# Minibinder variants against a bacterial acyltransferase domain protein

The starting design is a 64-residue minibinder, two helices joined by a loop, set against a bacterial phospholipid/glycerol acyltransferase domain-containing protein.

Target sequence: MPRRGNRASRGIARLILSLLGWRIRGALPNLPRMVLIGAPHTSNWDFVVAMATAYALGVRVSWVGKIELFRPPLGMLFRWLGGVPVDRSASSGFVEQMVAEFRRRRQFVLALAPEGTRRAVTTWRTGFYYIAAGAGVPIVLVTFDSGRRLLHLGPALTPSGDITADMARIRSLYAGILGSGPEPGT

Starting binder sequence: SKEEYLKELVKYFKIAMDYLLQYIFADDDGGPKAIYNTRQFLKYLAIAKYYLIKFLEEVKKEEQ

The predicted pose of the binder on its target:
């Protein structure tokens, strides 16, 4: 997997996670290319937790942002943090653009949020699935357990070609991970 | 006091970060909200920096 940082930046990131009260569970597979999906999202601060986790693991994680974010002066900061601008006016669609990036790069870890609304998820977007299938890379689940402040890494899933079955499996895995915490009164 | 400077530092750093995140996730494309959020981020970051400096000065004074 693509690497970033050093012992100092890893230490700073772990300190940040500790001060925020977040812990990391599980692991990313040691693979050169993968799609990470992060859910559920309850706060914009989930971005900070995700970035600190990437640094704590020493992994260069790329994320997608609207092209306006990459204008000066903050554009260089966001590119340095792994931001990838999406050109909404391009003739190629978002899925095609990301599959091309996977084919061009020997190492690429792309993080996406499948949730498409400001509210609790009613419908997931499927772009991440078609990117992973088209690039021939696994999907790795990243679960934000905000109630326990636990970031769960994994499991990994290889697209089977049956998106309905795979999406149901993904959602079931998220539900299982969130439901596996301590029960009151046990 | 050292404790009050630390309290103000944490407060203003959190406010600055909230504006940065609003900039990242804003629903306007480089419009007035983006300009406002960027200015507020830089403003409160400068205030947080002031309290960081004051906190460190007070820590050094107490070590003497």
């Amino acid at each position: 997997m693509p690497r970033r940082g050093n012992r100092a930046s890893r230490g700073i990131a772990r300190l940040i996670l500790s001060l925020l009260g977040w812990r990391i569970r599980g692991a990313l597979p040691n693979l050169p290319r993968m799609v990470l999906i992060g859910a559920p999202h309850t706060s914009n601060w989930d971005f900070v937790v995700a970035m600190a986790t990437a640094y704590a693991l020493g992994v260069r994680v790329s994320w997608v942002g609207k092209i306006e974010l990459f204008r000066p002066p903050l554009g260089m900061l966001f590119r340095w943090l792994g931001g990838v601008p999406v050109d909404r006016s391009a003739s190629s669609g978002f899925v095609e653009q990301m599959v091309a990036e996977f084919r061009r790069r020997r190492q690429f870890v792309l993080a996406l949020a499948p949730e498409g609304t400001r509210r609790a998820v009613t419908t997931w977007r499927t772009g991440f699935y078609y990117i992973a299938a088209g690039a021939g890379v696994p999907i790795v689940l990243v679960t934000f357990d905000s109630g326990r402040r636990l970031l769960h890494l994994g499991p990994a899933l290889t697209p089977s070609g049956d998106i309905t079955a795979d999406m149901a499996r993904i959602r079931s895995l998220y539900a299982g991970i969130l439901g596996s915490g301590p029960e009151p009164g046990t | 006091s050292k404790e009050e400077y630390l309290k103000e530092l944490v407060k203003y750093f959190k406010i600055a970060m909230d504006y940065l995140l609003q900039y990242i996730f804003a629903d306007d494309d480089g419009g007035p909200k983006a300009i406002y959020n960027t200015r507020q981020f830089l403003k409160y970051l400068a205030i947080a920096k002031y309290y960081l400096i004051k906190f460190l000065e007070e820590v050094k004074k107490e070590e003497q």

All structures here are predicted, and every effect on binding is a computed judgment of the interface, not a measurement.

The binder lays its first helix across a largely hydrophobic surface. Its M17, D18, L21 and F25 meet the target stretch containing N44, W45, F47 and V48, while its L20, Y23 and I24 between them cover target F47, L69, L74 and F78. In the loop, the backbones of A26 and D28 hydrogen-bond to target K66, and D29 forms salt bridges with target K66 and R88 while lying close to target E68.

Each round mutates the incumbent, the best binder so far, and is compared with it.

## Round 1: K14R, Y23W, A26L, D28R

Binder K14 grazes target W45, Y23 rests on target L69, L74 and F78, and A26 and D28 hydrogen-bond to target K66. For this binder, the four mutations are predicted to hinder binding, and the starting design stays.

No reliable pose emerges. A bulkier ring at 23 or a positive charge near target K66 could be responsible, but the effects cannot be separated.

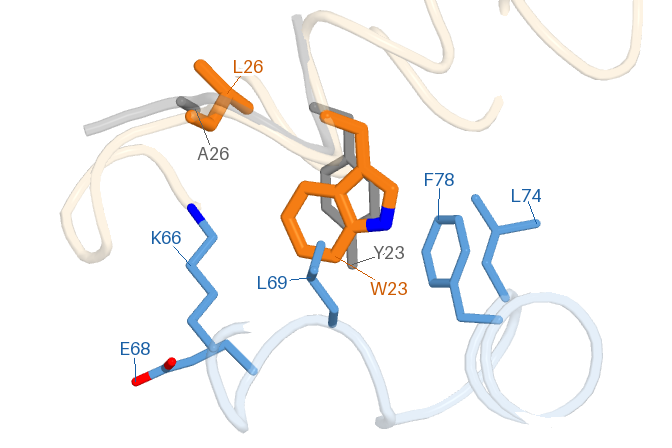
Y23W and A26L near target K66, E68, L69, L74 and F78, with old side chains gray, new ones orange and target residues blue. Throughout, dashed lines are the polar contacts of just the one model drawn; a bond that most other predictions lack is treated as absent in the text.

## Round 2: Y23N

Asparagine replaces the tyrosine that lies against target L69, L74 and F78. The model estimates that Y23N diminishes binding, so it is dropped.

The variant cannot be placed with confidence. A short, polar side chain is probably a poor substitute for a broad ring among three hydrophobic neighbors.

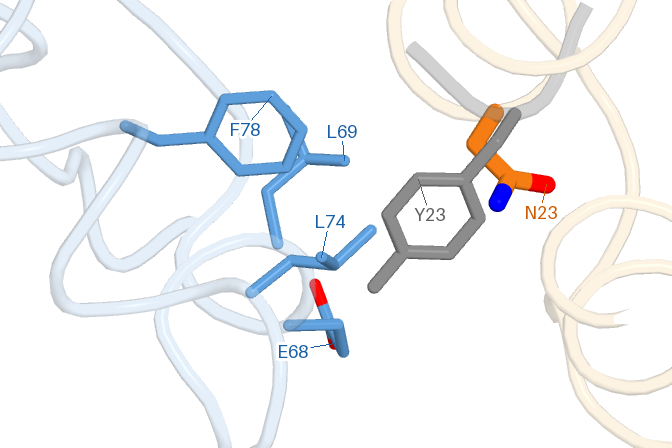
Y23N beside target E68, L69, L74 and F78.

## Round 3: M17I

Binder M17, which leans on target W45, becomes isoleucine. For binding to the target, M17I is predicted to be beneficial, and it enters the incumbent.

I17 touches the same tryptophan, so the contacts do not explain the gain. Isoleucine is less flexible than methionine and may give up less freedom on settling against the indole ring.

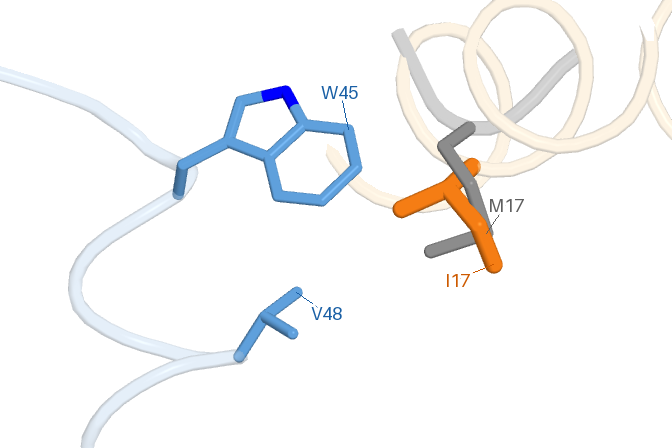
M17I with target W45 and V48.

## Round 4: D18I, I24F, D27A, D28E

Binder D18 touches and hydrogen-bonds to target W45, and I24 sits on target F47 and F78. D27 brushes target K66, to which the D28 backbone is bonded. With all four mutations present, the binder's hold is expected to stay about the same, and none is kept.

F24 adds target W63 and L69 to its contacts. Binder L20 reaches target L77, T38 meets target L74, and Y23 hydrogen-bonds to the backbone of target L69. However, I18 hardly reaches target W45, and A27 and E28 make no lasting contact. The gains and losses may cancel.

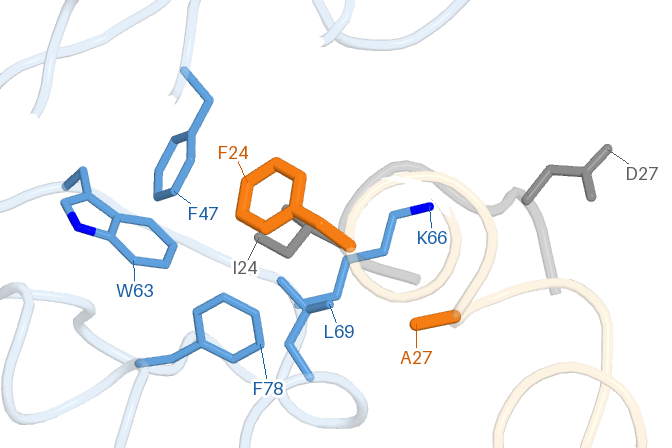
I24F and D27A with target F47, W63, K66, L69 and F78.

## Round 5: F25A

Alanine replaces binder F25, whose ring covers target N44 and F47. The modelled interaction of the F25A variant loses strength against the incumbent, which stands.

A25 only skims target N44, and the backbone bond from binder D28 to target K66 disappears. Losing the aromatic packing on target F47 is the likely cost.

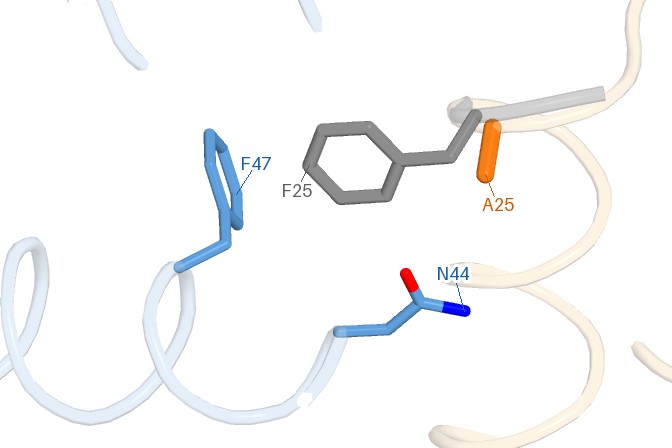
F25A next to target N44 and F47.

## Round 6: F25I

The same phenylalanine, on target N44 and F47, now becomes isoleucine. For this binder, F25I is predicted to hinder binding severely, so F25 stays.

I25 contacts target N44 but misses F47. Binder K14 gains packing on target W45, while D28 again loses its bond to target K66. Both replacements suggest that reaching target F47 takes more than hydrophobicity, though the contacts do not explain why isoleucine fares worse than alanine.

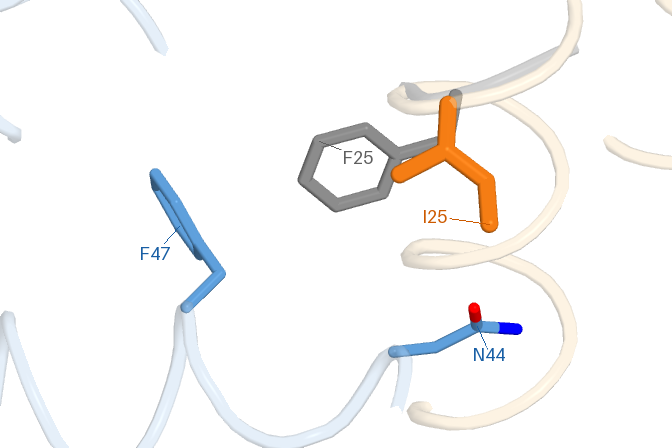
F25I next to target N44 and F47.

## Round 7: L20F, L21Q, I24V, F25Y

Binder L21 nestles among target N44, W45, F47 and V48. Around it, L20 touches target F78, I24 target F47 and F78, and F25 target N44 and F47. The model estimates that these mutations greatly diminish binding, and they are discarded.

There is no trustworthy pose to inspect. A polar glutamine at the well-packed position 21 is a plausible culprit, but three neighboring contacts change with it.

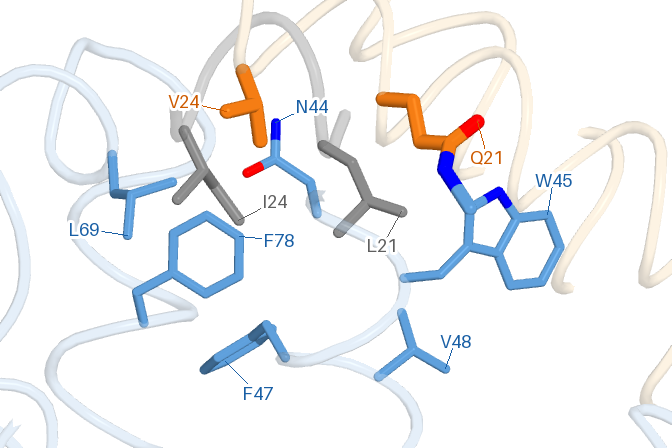
L21Q and I24V among target N44, W45, F47, V48, L69 and F78.

## Round 8: K14R, L21G, I24E, A26L

Binder L21 and I24 both press on target F47 and the residues around it, K14 lies at the edge of target W45, and the A26 backbone bonds to target K66. For binding to the target, the combination is computed to be very harmful, and the incumbent is unchanged.

The pose is again uncertain. Glycine removes a packed side chain and tends to destabilize helices, while glutamate brings a charge between target F47 and F78. Either could account for the loss.

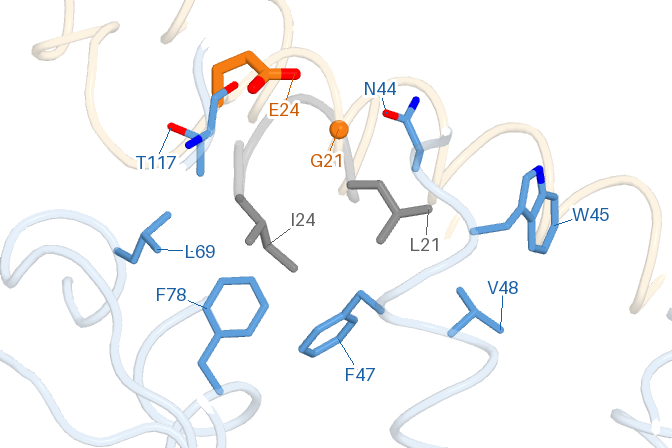
L21G and I24E with target residues including W45, F47, V48 and F78.

## Round 9: T38I

On the binder's second helix, T38 makes only glancing contact with target L74. With isoleucine in its place, the binder's grip is expected to hold steady, and the mutation is not adopted.

I38 is just as marginal against that leucine. Extra hydrophobicity seems to offer little without closer packing.

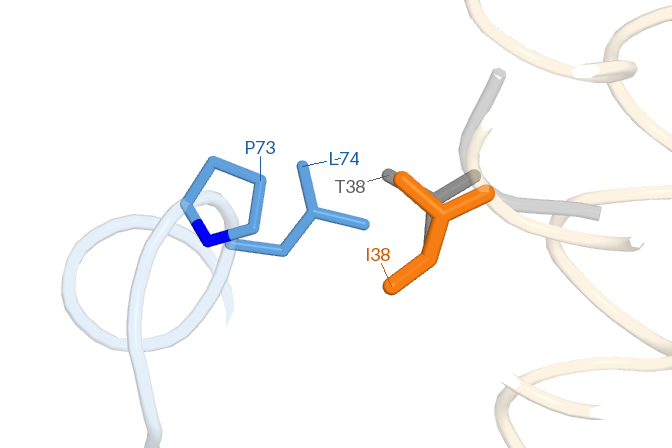
T38I near target P73 and L74.

## Round 10: K14I, I17V, D28L, D29E

Binder K14 grazes target W45 and I17 rests on it. The D28 backbone bonds to target K66, and D29 pairs with that lysine while touching target E68. The variant's predicted interaction keeps roughly the strength of the incumbent, which remains in place.

I14 and V17 both contact target W45, though binder D18 stops packing there. L28 scarcely meets target K66, binder D27 takes over the backbone bond, and E29 has no stable partner. The salt bridge may be dispensable, or its loss may be offset by the other changes.

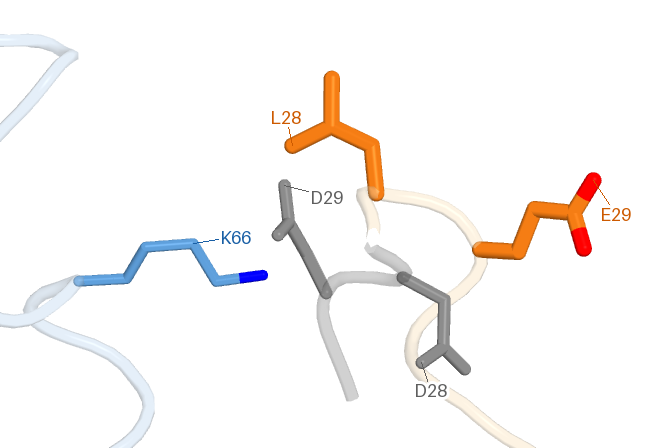
D29E and D28L near target K66, with the old binder overlaid on the new pose.

## Round 11: D29H

Histidine replaces binder D29, which has a salt bridge to target K66 but also sits against the like-charged target E68. For this binder, D29H is predicted to help binding, and it joins M17I in the incumbent.

H29 lies against target E68 and L69. The salt bridge goes, as do the backbone bonds from binder A26 and D28 to target K66. Relief of charge repulsion, together with new packing, probably outweighs these losses. The glutamate in round 10 keeps the negative charge and offers no such packing.

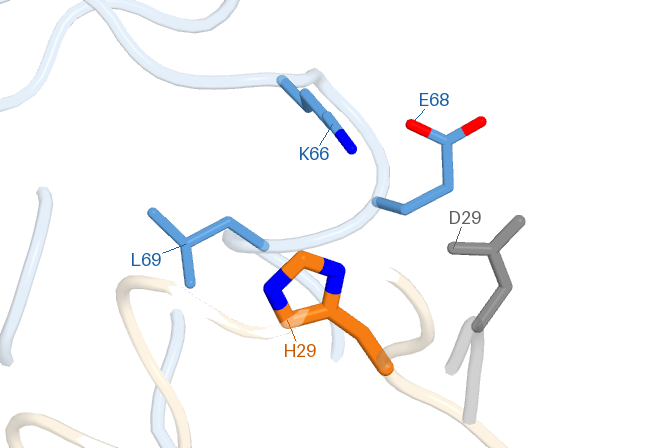
D29H with target K66, E68 and L69, the old binder superimposed on the new pose.

## Round 12: I24L

Binder I24, in contact with target F47 and F78, changes to its isomer leucine. The model estimates that I24L boosts binding, and it is carried forward.

L24 keeps both phenylalanines and adds target W63 and L69, while binder L20 picks up target L77. Branching farther from the backbone probably lets leucine fill this pocket better. F24 reaches the same residues in round 4, where the accompanying mutations may mask a benefit.

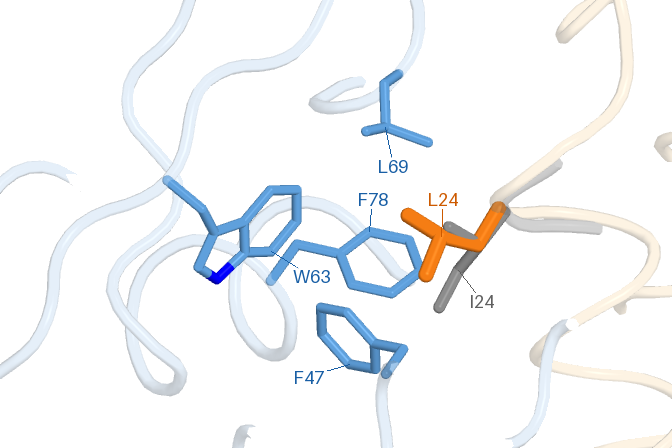
I24L among target F47, W63, L69 and F78.

## Round 13: L42F

Binder L42, on the second helix, has no consistent contact with the target. For binding, L42F is predicted to be inconsequential, and the incumbent keeps leucine.

F42 does reach target P73 and L74. This patch may be too peripheral for the added contact to matter alone.

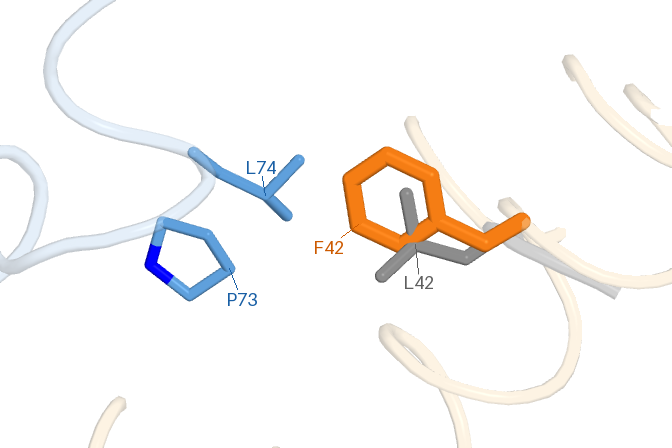
L42F beside target P73 and L74.

## Round 14: L24M, A26S, I47K, E63N

Binder L24 occupies the pocket of target F47, W63, L69 and F78, whereas the binder's own A26, I47 and E63 have no regular target partners. With these mutations present, the binder's hold is expected to be much the same, and the set is left out.

M24 touches the same pocket residues, S26 brushes target K66, and binder K47 and N63 stay clear of the interface. Methionine appears to be a workable stand-in for leucine.

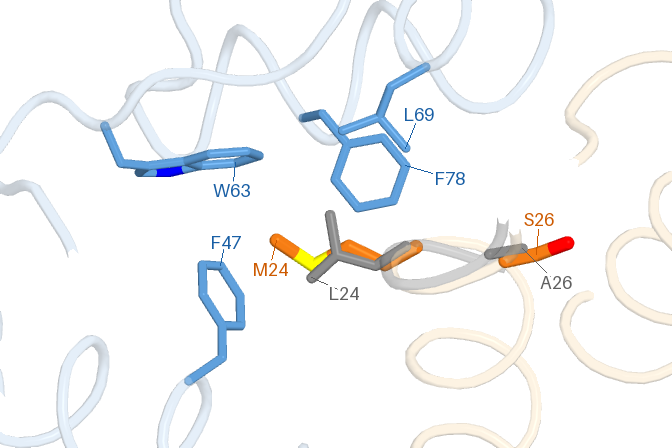
L24M and A26S with target F47, W63, L69 and F78.

## Round 15: L21Y

Tyrosine replaces the binder leucine seated among target N44, W45, F47 and V48. The modelled interaction of the L21Y variant loses a great deal of strength against the incumbent, so L21 is retained.

Y21 touches and hydrogen-bonds to target N44 but gives up the other three residues. Binder D18 loses target W45, and L20 loses target L77. New contacts from binder L6, I17 and Y23, to target L19, V48 and the L69 backbone respectively, do not compensate. The ring is probably too large for the site and shifts the helix.

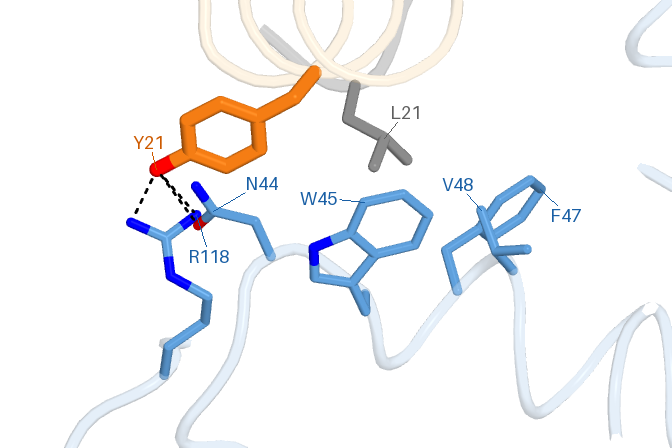
L21Y with target N44, W45, F47, V48 and R118.

## Round 16: L6F, F13A, L24M, L42F

Binder L6, F13 and L42 make no persistent target contact, while L24 sits against target F47, W63, L69 and F78. For this binder, the four mutations together are predicted to help binding, and all are kept.

F6 meets target L19, F42 covers target P73 and L74, M24 preserves the pocket contacts, and A13 stays off the target. Broader hydrophobic coverage may explain the gain. L42F alone makes little difference in round 13, and the others are never isolated, so no single mutation earns the credit.

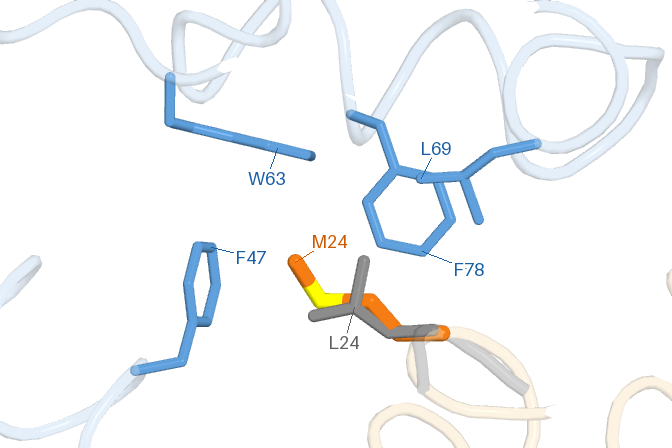
L24M among target F47, W63, L69 and F78.

## The resulting design

The best design overall comes from round 16 and carries L6F, F13A, M17I, I24M, D29H and L42F. Its interface is modelled with confidence, and its predicted binding is far better than that of the starting design.

Final binder sequence: SKEEYFKELVKYAKIAIDYLLQYMFADDHGGPKAIYNTRQFFKYLAIAKYYLIKFLEEVKKEEQ

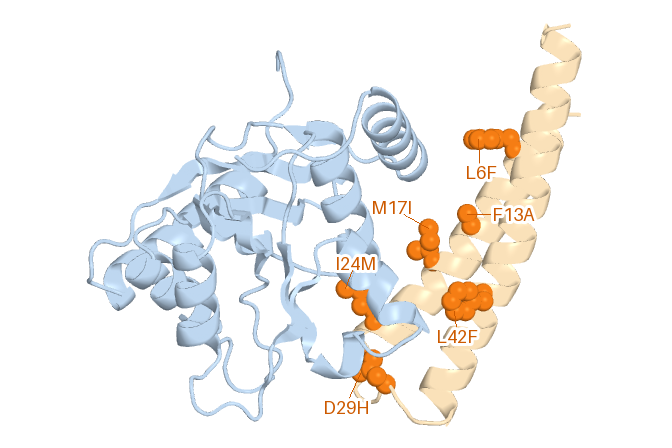
The whole final complex, with the target pale blue, the binder pale orange and side chains that differ from the start as orange spheres.

## What this target wants from a binder

The predictions favor a hydrophobic helix face with closely fitted side chains. At its center are leucine at binder position 21, against target W45, F47 and V48, tyrosine at 23, over target L69, L74 and F78, and phenylalanine at 25, reaching target F47. Position 24 suits leucine or methionine, which extend to target W63 and L69. Binder L20 adds packing around target F78, and target W45 is well served by isoleucine at 17 alongside a hydrogen bond from binder D18.

In the loop, the predictions prefer histidine to aspartate at 29, beside target E68, even at the price of a salt bridge. Phenylalanines at 6 and 42 widen the footprint to target L19, P73 and L74, with binder T38 and F41 also resting on L74, though the two new rings are favored only as part of a combination.

The changes to avoid, by these predictions, are a small polar residue at 23, a smaller aliphatic residue at 25, and a bulky ring such as tyrosine at 21. Combinations that put glycine, polarity or charge into the packed center at 21 and 24 also fare very poorly.